# Fitting a helical minibinder to a tetracycline repressor-like protein

How can a small protein cover oily side chains while also accommodating the charges beside them? The target, a tetracycline repressor-like C-terminal domain-containing protein from Mycobacteriaceae, posed this problem with a site that mixed aliphatic, aromatic and charged residues across helices and loops.

Target sequence: MEGVAHRSGLTTDYLHTNWDNEQQLILDALLHYSQTIISVPDTGSLRGDLTELALSIAAYVNDPVGRRIARMTVVDTKTQAADYGTRAQFWSMRTSTIEVIFDRAAERGELRDDIQPTVVLQLLTSPLHTFALYSDRIINPRYCRTIADLVTRAIQR

Starting binder, 78 residues: MSKAERFIDFLIDRHVFERRAKALLKQLKYLKKLKDSVDDDDSDKKELLEVLIEAIIKMIKKEKKRFAKKEKKYLRSQ

Computed backbone of the complex, before any changes:
């Protein structure tokens, strides 16, 4: 564990200064910006964590830069500005970082058996990304809390 | 917290800020170079790079504001 990174409590907040190719440069920029807004909550409960996660993802989508990125990277249809591998890696790294919430909830006995964390995360986040695709409007916190409540009730023990 | 501990924390904060700012400025430079090399008719790639340049600039501004707050807090504590 590195001394300076220990103040964050988990991992080194490392920023690269070298990139092997343009796709790595693009991926790194995507991840850096996402990390400034989307955090991994640790509120002590499944409901609290899903609520805070939904709020942080909505904050990302409500940010004009975040919305433009989401539209360019979430839908694999008409814009291929970043290649498929880069987009897939971006989503995979975000997803794997967030899934720790479910490990913690399981340790606390809060999760039902037979829960697939990846599917649950898709249920929580897809309405927020869909909102970004169809609208320039701001996602309000009540919408986030409603989604988090429904998902929590579906998966809690 | 003692005066010595506050000073050490400030030095760490300054070092972290300087390292992060340097990395972000280098990334910004390389993104701008990449954008300048993109064919004029590849508008999708230009748009992505423009958005990422804007994102990095916002991150740099946020880092500067964060450190300015820490510096002001430290100076008031002397």
């Amino acid at each position: 564990m590195e001394g300076v990174a220990h103040r964050s409590g988990l991992t080194t907040d490392y920023l690269h200064t070298n990139w092997d190719n343009e796709q790595q440069l693009i991926l790194d920029a995507l991840l850096h910006y996402s990390q400034t807004i989307i955090s991994v909550p640790d509120t002590g409960s499944l409901r609290g964590d899903l609520t805070e996660l939904a709020l942080s993802i909505a904050a990302y989508v409500n940010d004009p830069v975040g919305r433009r990125i989401a539209r360019m990277t979430v839908v694999d249809t008409k814009t291929q500005a970043a290649d498929y591998g880069t987009r897939a890696q971006f989503w995979s790294m975000r997803t794997s970082t967030i899934e720790v919430i479910f490990d913690r909830a399981a340790e606390r006995g809060e999760l039902r058996d037979d829960i697939q964390p990846t599917v649950v995360l898709q249920l929580l986040t897809s309405p927020l990304h869909t909102f970004a695709l169809y609208s320039d409007r701001i996602i309000n916190p009540r919408y986030c809390r409603t989604i988090a409540d429904l998902v929590t009730r579906a998966i809690q023990r | 917290m003692s005066k010595a501990e506050r000073f050490i924390d400030f030095l760490i904060d300054r070092h972290v800020f300087e390292r992060r700012a340097k990395a972000l400025l280098k990334q910004l430079k390389y993104l701008k170079k990449l954008k300048d090399s993109v064919d004029d008719d590849d508008s999708d790639k230009k748009e992505l790079l423009e958005v990422l340049i804007e994102a990095i600039i916002k991150m740099i501004k946020k880092e500067k504001k964060r450190f300015a707050k820490k510096e002001k807090k430290y100076l008031r504590s002397q």

Every structure and every effect on binding described here was predicted by computer, not measured. The binder met the target with two helices. Each variant was built on, and compared with, the best design so far, called the reference.

## Lysine in place of Tyr30, isoleucine in place of Lys58

These two binder replacements were predicted to strengthen binding. On the first helix, Lys30 lay against the target's Trp19 and Leu25, as tyrosine had. On the second, Ile58 gave up lysine's hydrogen bond to target Tyr33 and salt bridge to Asp63, resting instead on Tyr33 and Val65. Nonpolar contact may have suited that spot, although either replacement could have supplied the gain. This variant became the reference.

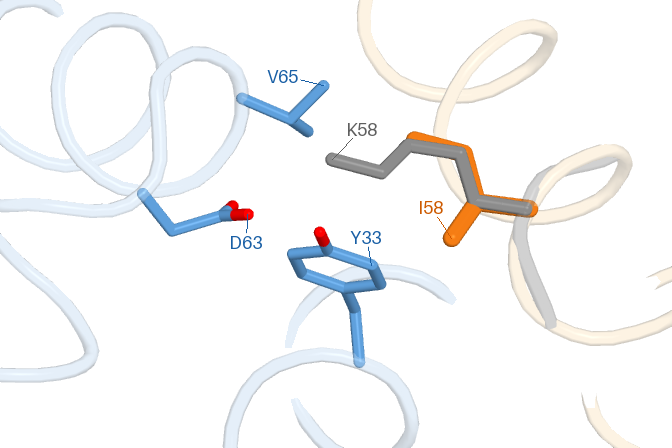
Isoleucine (new, orange) in place of Lys58 (old, gray), with target Tyr33, Asp63 and Val65 (blue). The close-ups each come from a single predicted structure, whose polar contacts are dashed; the text follows the consensus of the predictions, so the two can differ.

## Leucine in place of Arg20, aspartate in place of Glu54

Predicted binding was much weaker with this pair, and no reliable arrangement of the complex emerged. In the reference, binder Arg20 touched target Leu15, while Glu54 lay on target Val65 and paired with Arg68. Aspartate keeps the charge but is one carbon shorter, so it may have fallen short of that partner.

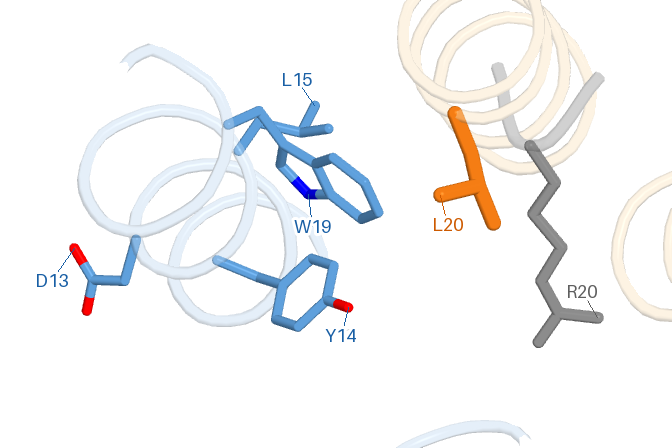
Leucine in place of Arg20, with target Asp13, Tyr14, Leu15 and Trp19.

## Valine in place of Leu52, tyrosine in place of Met59

Together these were expected to hurt badly, leaving the binder's position uncertain. Its Leu52 had covered the target's Ile26, Ala29 and Leu30, and its Met59 had fitted against His32, Tyr33 and Thr36. Valine might have underfilled the first patch, or a rigid ring might have crowded the second.

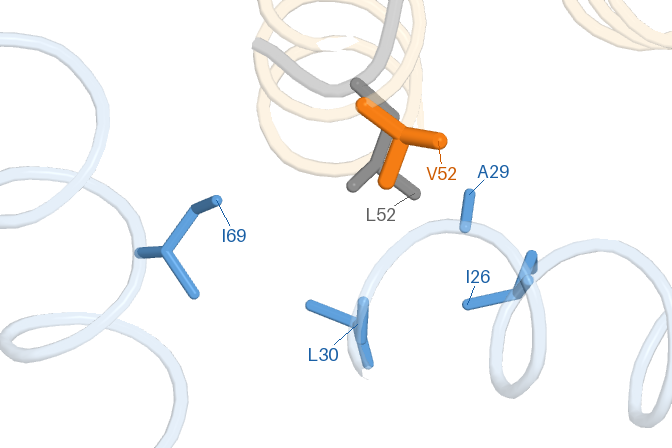
Valine in place of Leu52, overlaid on the reference pose, with target Ile26, Ala29, Leu30 and Ile69.

## Leucine in place of Lys45, phenylalanine in place of Val51

This variant was predicted to weaken binding sharply and could not be docked with confidence. Leucine could not reproduce binder Lys45's salt bridge to target Glu22. Phenylalanine also added bulk where Val51 already met the target's Arg68, Ile69 and Met72. Either might have been responsible.

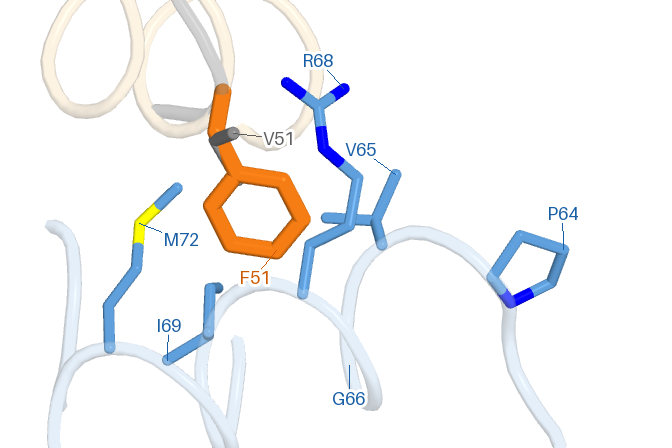
Phenylalanine in place of Val51, overlaid on the reference pose, with target residues including Arg68, Ile69 and Met72.

## Leucine in place of Lys26, tryptophan in place of Ala55

Much weaker binding was predicted for this combination. Binder Leu26 touched target Thr17 and Trp19 but lacked lysine's hydrogen bonds to Asn18 and the Thr17 backbone. Trp55 kept alanine's contact with target Tyr33 and reached Thr36. However, binder Ile58 and Met59 lost Tyr33, and Gln27 lost Ala29, suggesting that the large ring displaced its neighbors.

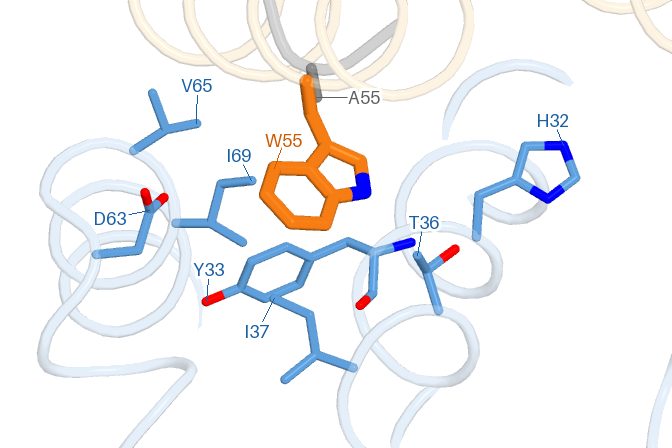
Tryptophan in place of Ala55, with target residues including His32, Tyr33 and Thr36.

## Arginine in place of Lys45, phenylalanine in place of Leu48

Predicted binding was stronger with these replacements. Binder Arg45 preserved the salt bridge to target Glu22 and added a hydrogen bond to the Gln80 backbone. Where Leu48 had steadily touched only target Met72 in the reference, Phe48 also reached Ile26, Leu30 and Ala81. The ring appeared to fill a hydrophobic pocket, though this pair could not separate the two contributions. Both were carried into the new reference.

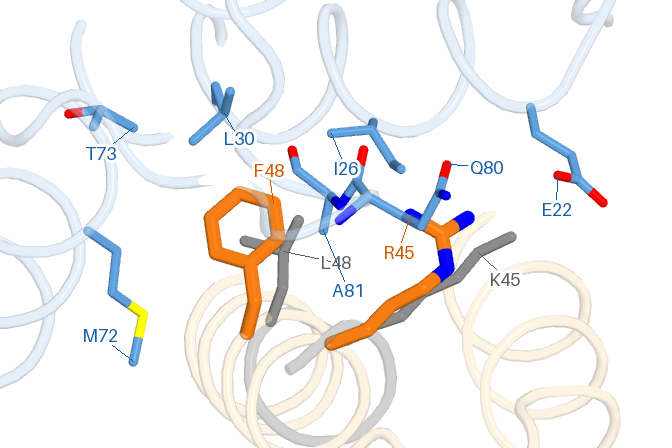
Phenylalanine in place of Leu48 and arginine in place of Lys45, with target residues including Glu22, Ile26, Leu30, Met72 and Gln80.

## Aspartate in place of Glu5, arginine in place of Leu52

The pair was expected to hurt, and the binder adopted a different pose. Its Arg52 made no lasting contact, abandoning leucine's patch on target Ile26, Ala29 and Leu30. Position 5, previously without a steady partner, now formed a salt bridge with target Arg68. The cost of burying a charge on that oily patch plausibly drove the rearrangement.

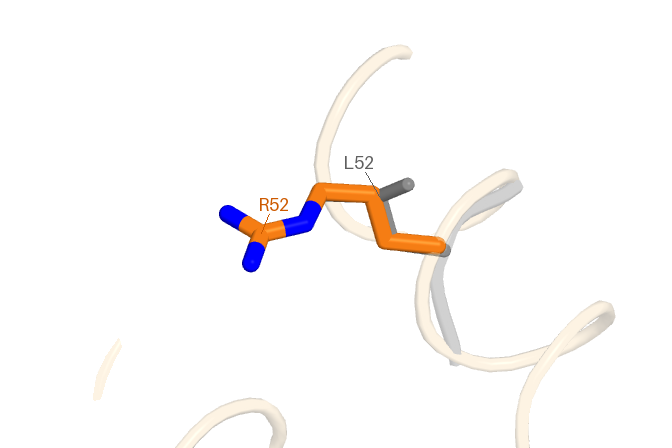
Arginine in place of Leu52, with the reference binder overlaid on the new pose and no target residue close enough to draw.

## Threonine in place of Ile56

This single replacement was expected to help. Binder Ile56 had touched target Ala29, whereas the smaller, polar threonine had no consistent partner. Elsewhere, binder Phe48 gained target Thr73, and Lys26 lost its hydrogen bond to Asn18. Removing bulk may have let the helix settle, but the contacts offered no clear explanation. Thr56 joined the reference.

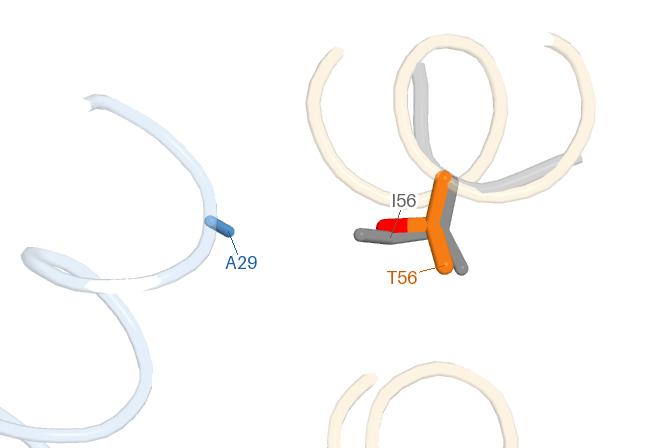
Threonine in place of Ile56, with target Ala29.

## Arginine in place of Gln27, asparagine in place of Leu49

A large loss of binding was predicted, with no dependable model of the complex. Binder Gln27 had nestled against target Trp19 and Ala29 while hydrogen bonding to His32, and Leu49 had covered Ile26. Arginine may have been too long for the first role, and asparagine too polar for the second.

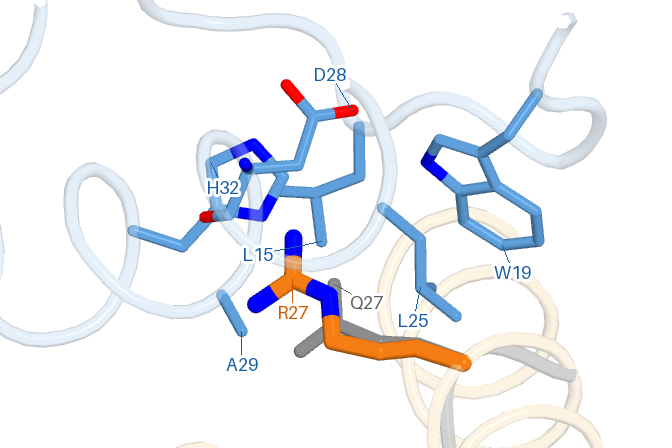
Arginine in place of Gln27, overlaid on the reference pose, with target residues including Trp19, Ala29 and His32.

## Valine in place of Arg20, alanine in place of Leu34

These shorter side chains were predicted to weaken binding greatly, and the pose became uncertain. In the reference, binder Arg20 touched target Leu15 and donated a hydrogen bond to the Asp13 backbone, which valine's side chain could not do. Alanine probably left a gap where Leu34 had met target Glu22 and Ile26.

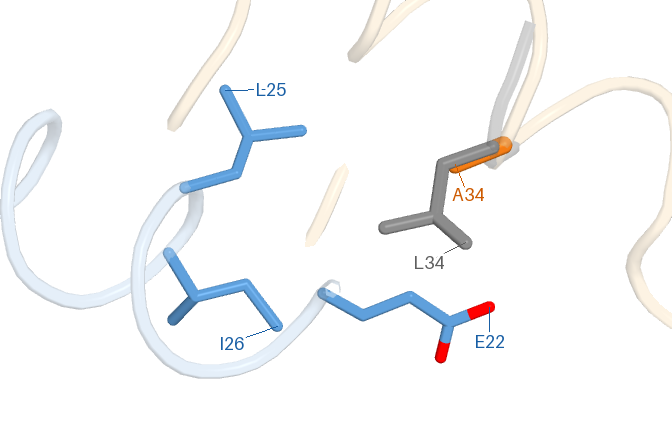
Alanine in place of Leu34, overlaid on the reference pose, with target Glu22, Leu25 and Ile26.

## Valine in place of Phe48

On its own, this replacement made predicted binding much weaker. The binder's ring had spanned target Ile26, Leu30, Met72, Thr73, Ala81 and Ala82, but valine retained only Met72 and Ala81. Binder Leu34 and Glu47 also lost contacts, as did Arg45, whose backbone partner in the reference was now target Ala81. Small gains elsewhere did not compensate. Filling this pocket apparently supported the surrounding interface too.

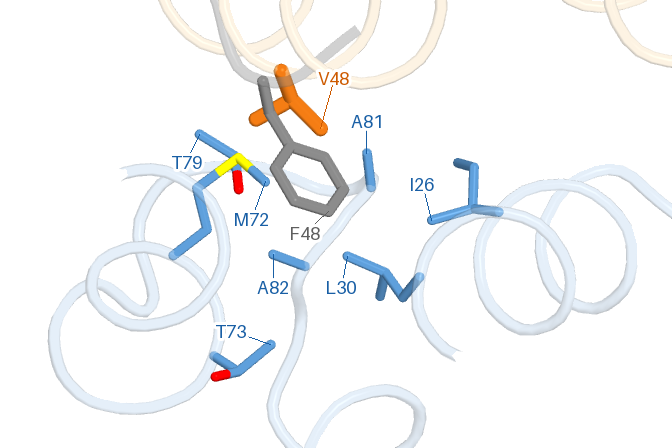
Valine in place of Phe48, with target residues including Ile26, Leu30, Met72, Thr73 and Ala81.

## Isoleucine in place of Ala23, lysine in place of Ala55

Enlarging both alanines was expected to hurt severely, and no trustworthy pose was found. Binder Ala23 had sat against target Leu15, and Ala55 against Tyr33. Alanine lets a helix approach closely, so either larger side chain might have held the surfaces apart.

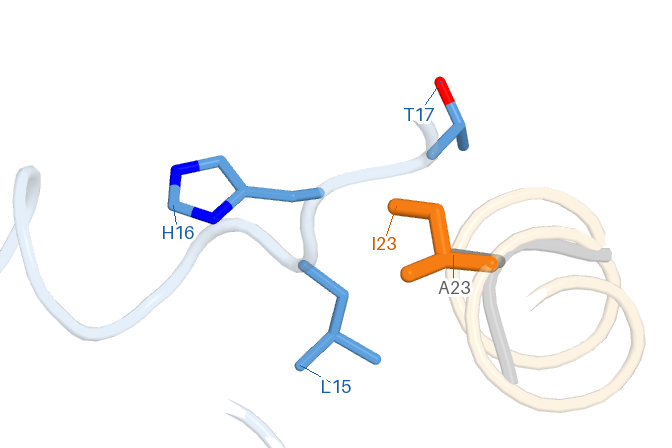
Isoleucine in place of Ala23, overlaid on the reference pose, with target Leu15, His16 and Thr17.

## Methionine in place of Phe48, leucine in place of Lys62

Here, predicted binding was far weaker. Binder Met48 kept much of the pocket but missed target Leu30 and Thr73, while Leu62 only grazed Thr36, to which lysine had hydrogen bonded. Binder Leu34 and Leu49 both lost target Ile26. A flexible chain may have been a poor substitute for the flat ring, though the missing hydrogen bond could also have mattered.

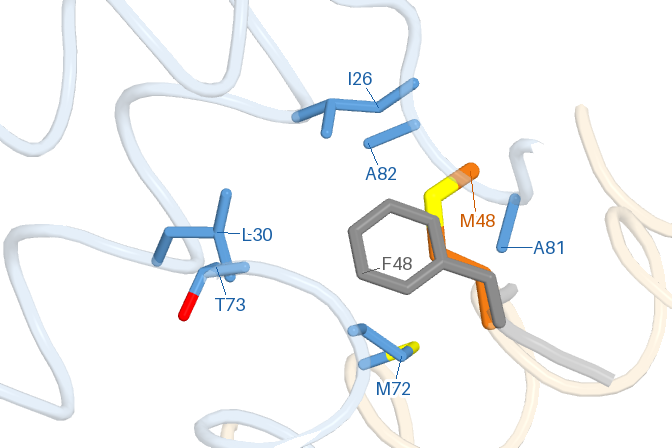
Methionine in place of Phe48, with target Ile26, Leu30, Met72, Thr73, Ala81 and Ala82.

## Isoleucine in place of Arg45, methionine in place of Leu49

This combination was predicted to weaken binding markedly, leaving the docking unresolved. Isoleucine could offer neither binder Arg45's salt bridge to target Glu22 nor its hydrogen bond to the Ala81 backbone. That seemed the likelier cause, since methionine preserved the nonpolar character of Leu49 beside target Ile26, but neither was tested alone.

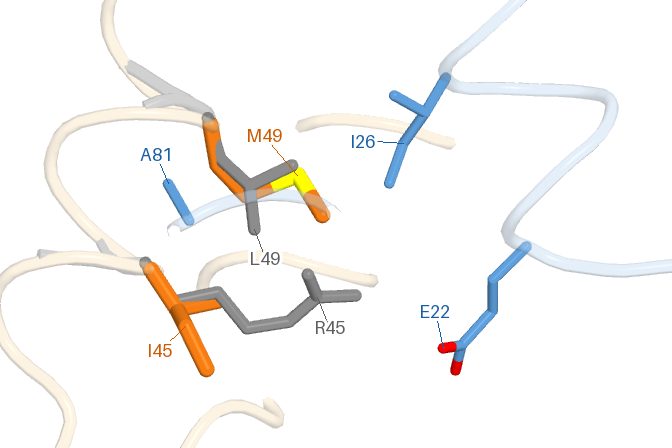
Isoleucine in place of Arg45 and methionine in place of Leu49, with target Glu22, Ile26 and Ala81.

## Alanine in place of Leu52, arginine in place of Lys62

The expected effect on binding was a steep decline. Binder Ala52 lost target Ile26 and scarcely reached Ala29 and Leu30. Arg62 traded the hydrogen bond to target Thr36 for a salt bridge with Asp63, and binder Glu50 paired with target Arg68. The new charge pairs apparently could not repay the loss of hydrophobic packing.

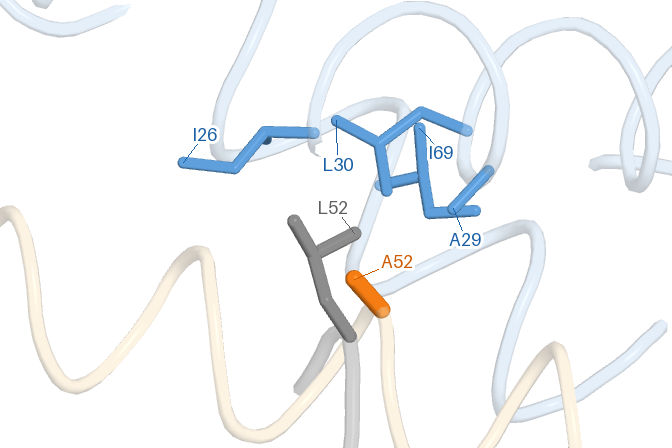
Alanine in place of Leu52, with target Ile26, Ala29, Leu30 and Ile69.

## Methionine in place of Glu54, arginine in place of Ile58

Predicted binding was weaker for this variant. Binder Arg58 kept isoleucine's contacts with target Tyr33 and Val65, adding a hydrogen bond to Tyr33 and a salt bridge to Asp63. Met54, however, lost glutamate's salt bridge to target Arg68 and only brushed that residue and Val65. The lost pairing may have outweighed the new one, or position 58 may have preferred a nonpolar residue.

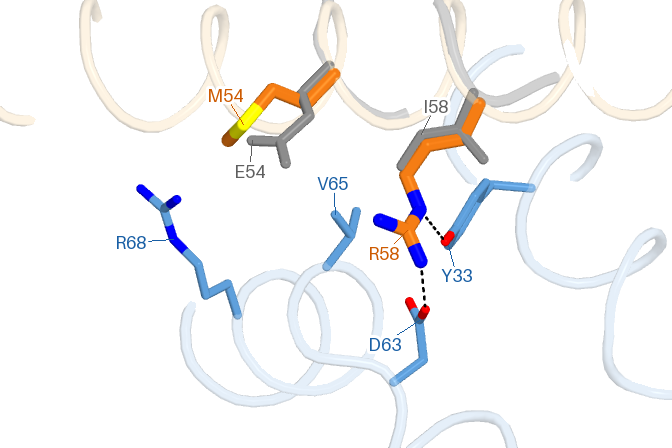
Arginine in place of Ile58 and methionine in place of Glu54, with target Tyr33, Asp63, Val65 and Arg68.

## Threonine in place of Arg45, isoleucine in place of Phe48

These replacements were expected to hurt greatly, and the binder found no convincing placement. Threonine was uncharged and probably too short to reach Arg45's target partners, Glu22 and the Ala81 backbone. Isoleucine meanwhile offered less surface to the pocket around target Met72.

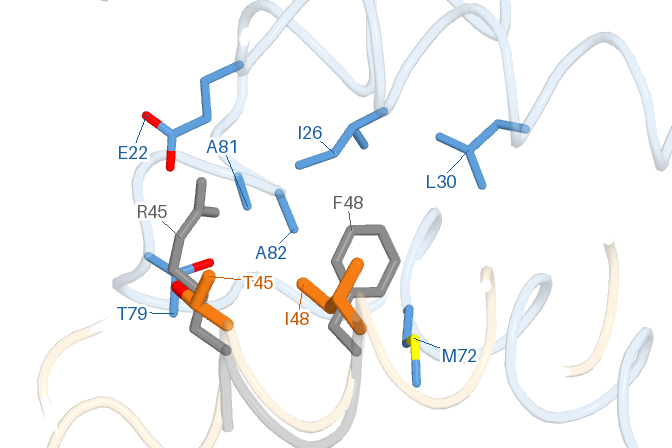
Isoleucine in place of Phe48 and threonine in place of Arg45, with target residues including Glu22, Ile26, Met72 and Ala81.

## Isoleucine in place of Phe48

Alone, this replacement was predicted to weaken binding. Binder Ile48 held only target Met72, while Leu34 lost Ile26 and Arg45 lost its backbone hydrogen bond. Like valine, isoleucine branches near the backbone and seemed unable to fill the pocket. The decline was milder than with Thr45 also present, suggesting that Arg45 contributed in its own right.

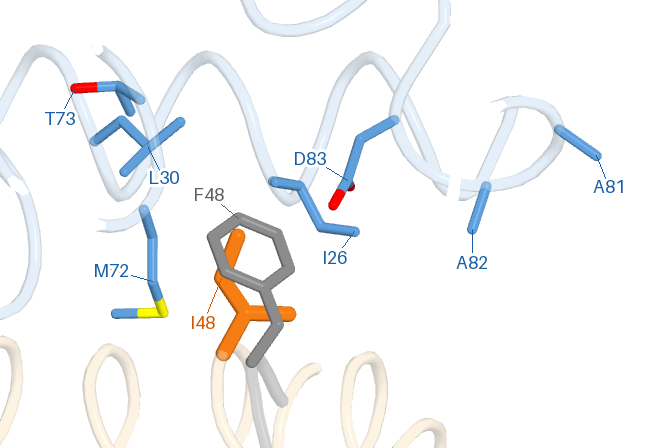
Isoleucine in place of Phe48, with target residues including Ile26, Leu30, Met72 and Thr73.

## The resulting design

The best design was the reference carrying Lys30, Arg45, Phe48, Thr56 and Ile58. Its interface was modelled with confidence, and its predicted binding was much stronger than that of the starting binder.

Final sequence: MSKAERFIDFLIDRHVFERRAKALLKQLKKLKKLKDSVDDDDSDRKEFLEVLIEATIIMIKKEKKRFAKKEKKYLRSQ

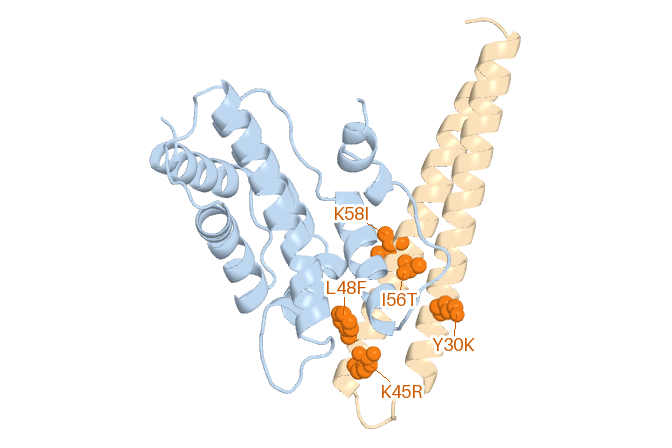
The final complex, with the target pale blue, the binder pale orange and side chains that differed from the start as orange spheres.

## What the predictions favored at this site

The predictions favored a well-filled hydrophobic center. The clearest preference was for phenylalanine at binder position 48, between target Ile26, Leu30, Met72 and the loop bearing Ala81. Leucine at 52 covered the adjoining patch, flanked by binder Leu34, Leu49 and Val51. Smaller branched residues at 48 fared poorly, as did variants that shortened or charged position 52.

Around that center, the favored design placed arginine at 45 opposite target Glu22 and glutamate at 54 opposite Arg68. Binder Arg20, Gln27 and Lys62 supplied hydrogen bonds, while Ile58 and Met59 covered target Tyr33. Alanines at binder positions 23 and 55 allowed close approach, and threonine was preferred to isoleucine at 56.

Most of these preferences came from paired replacements and remained tentative. Overall, the predictions argued against hollowing out the center, enlarging the close-fitting alanines or removing the charges that faced target Glu22 and Arg68.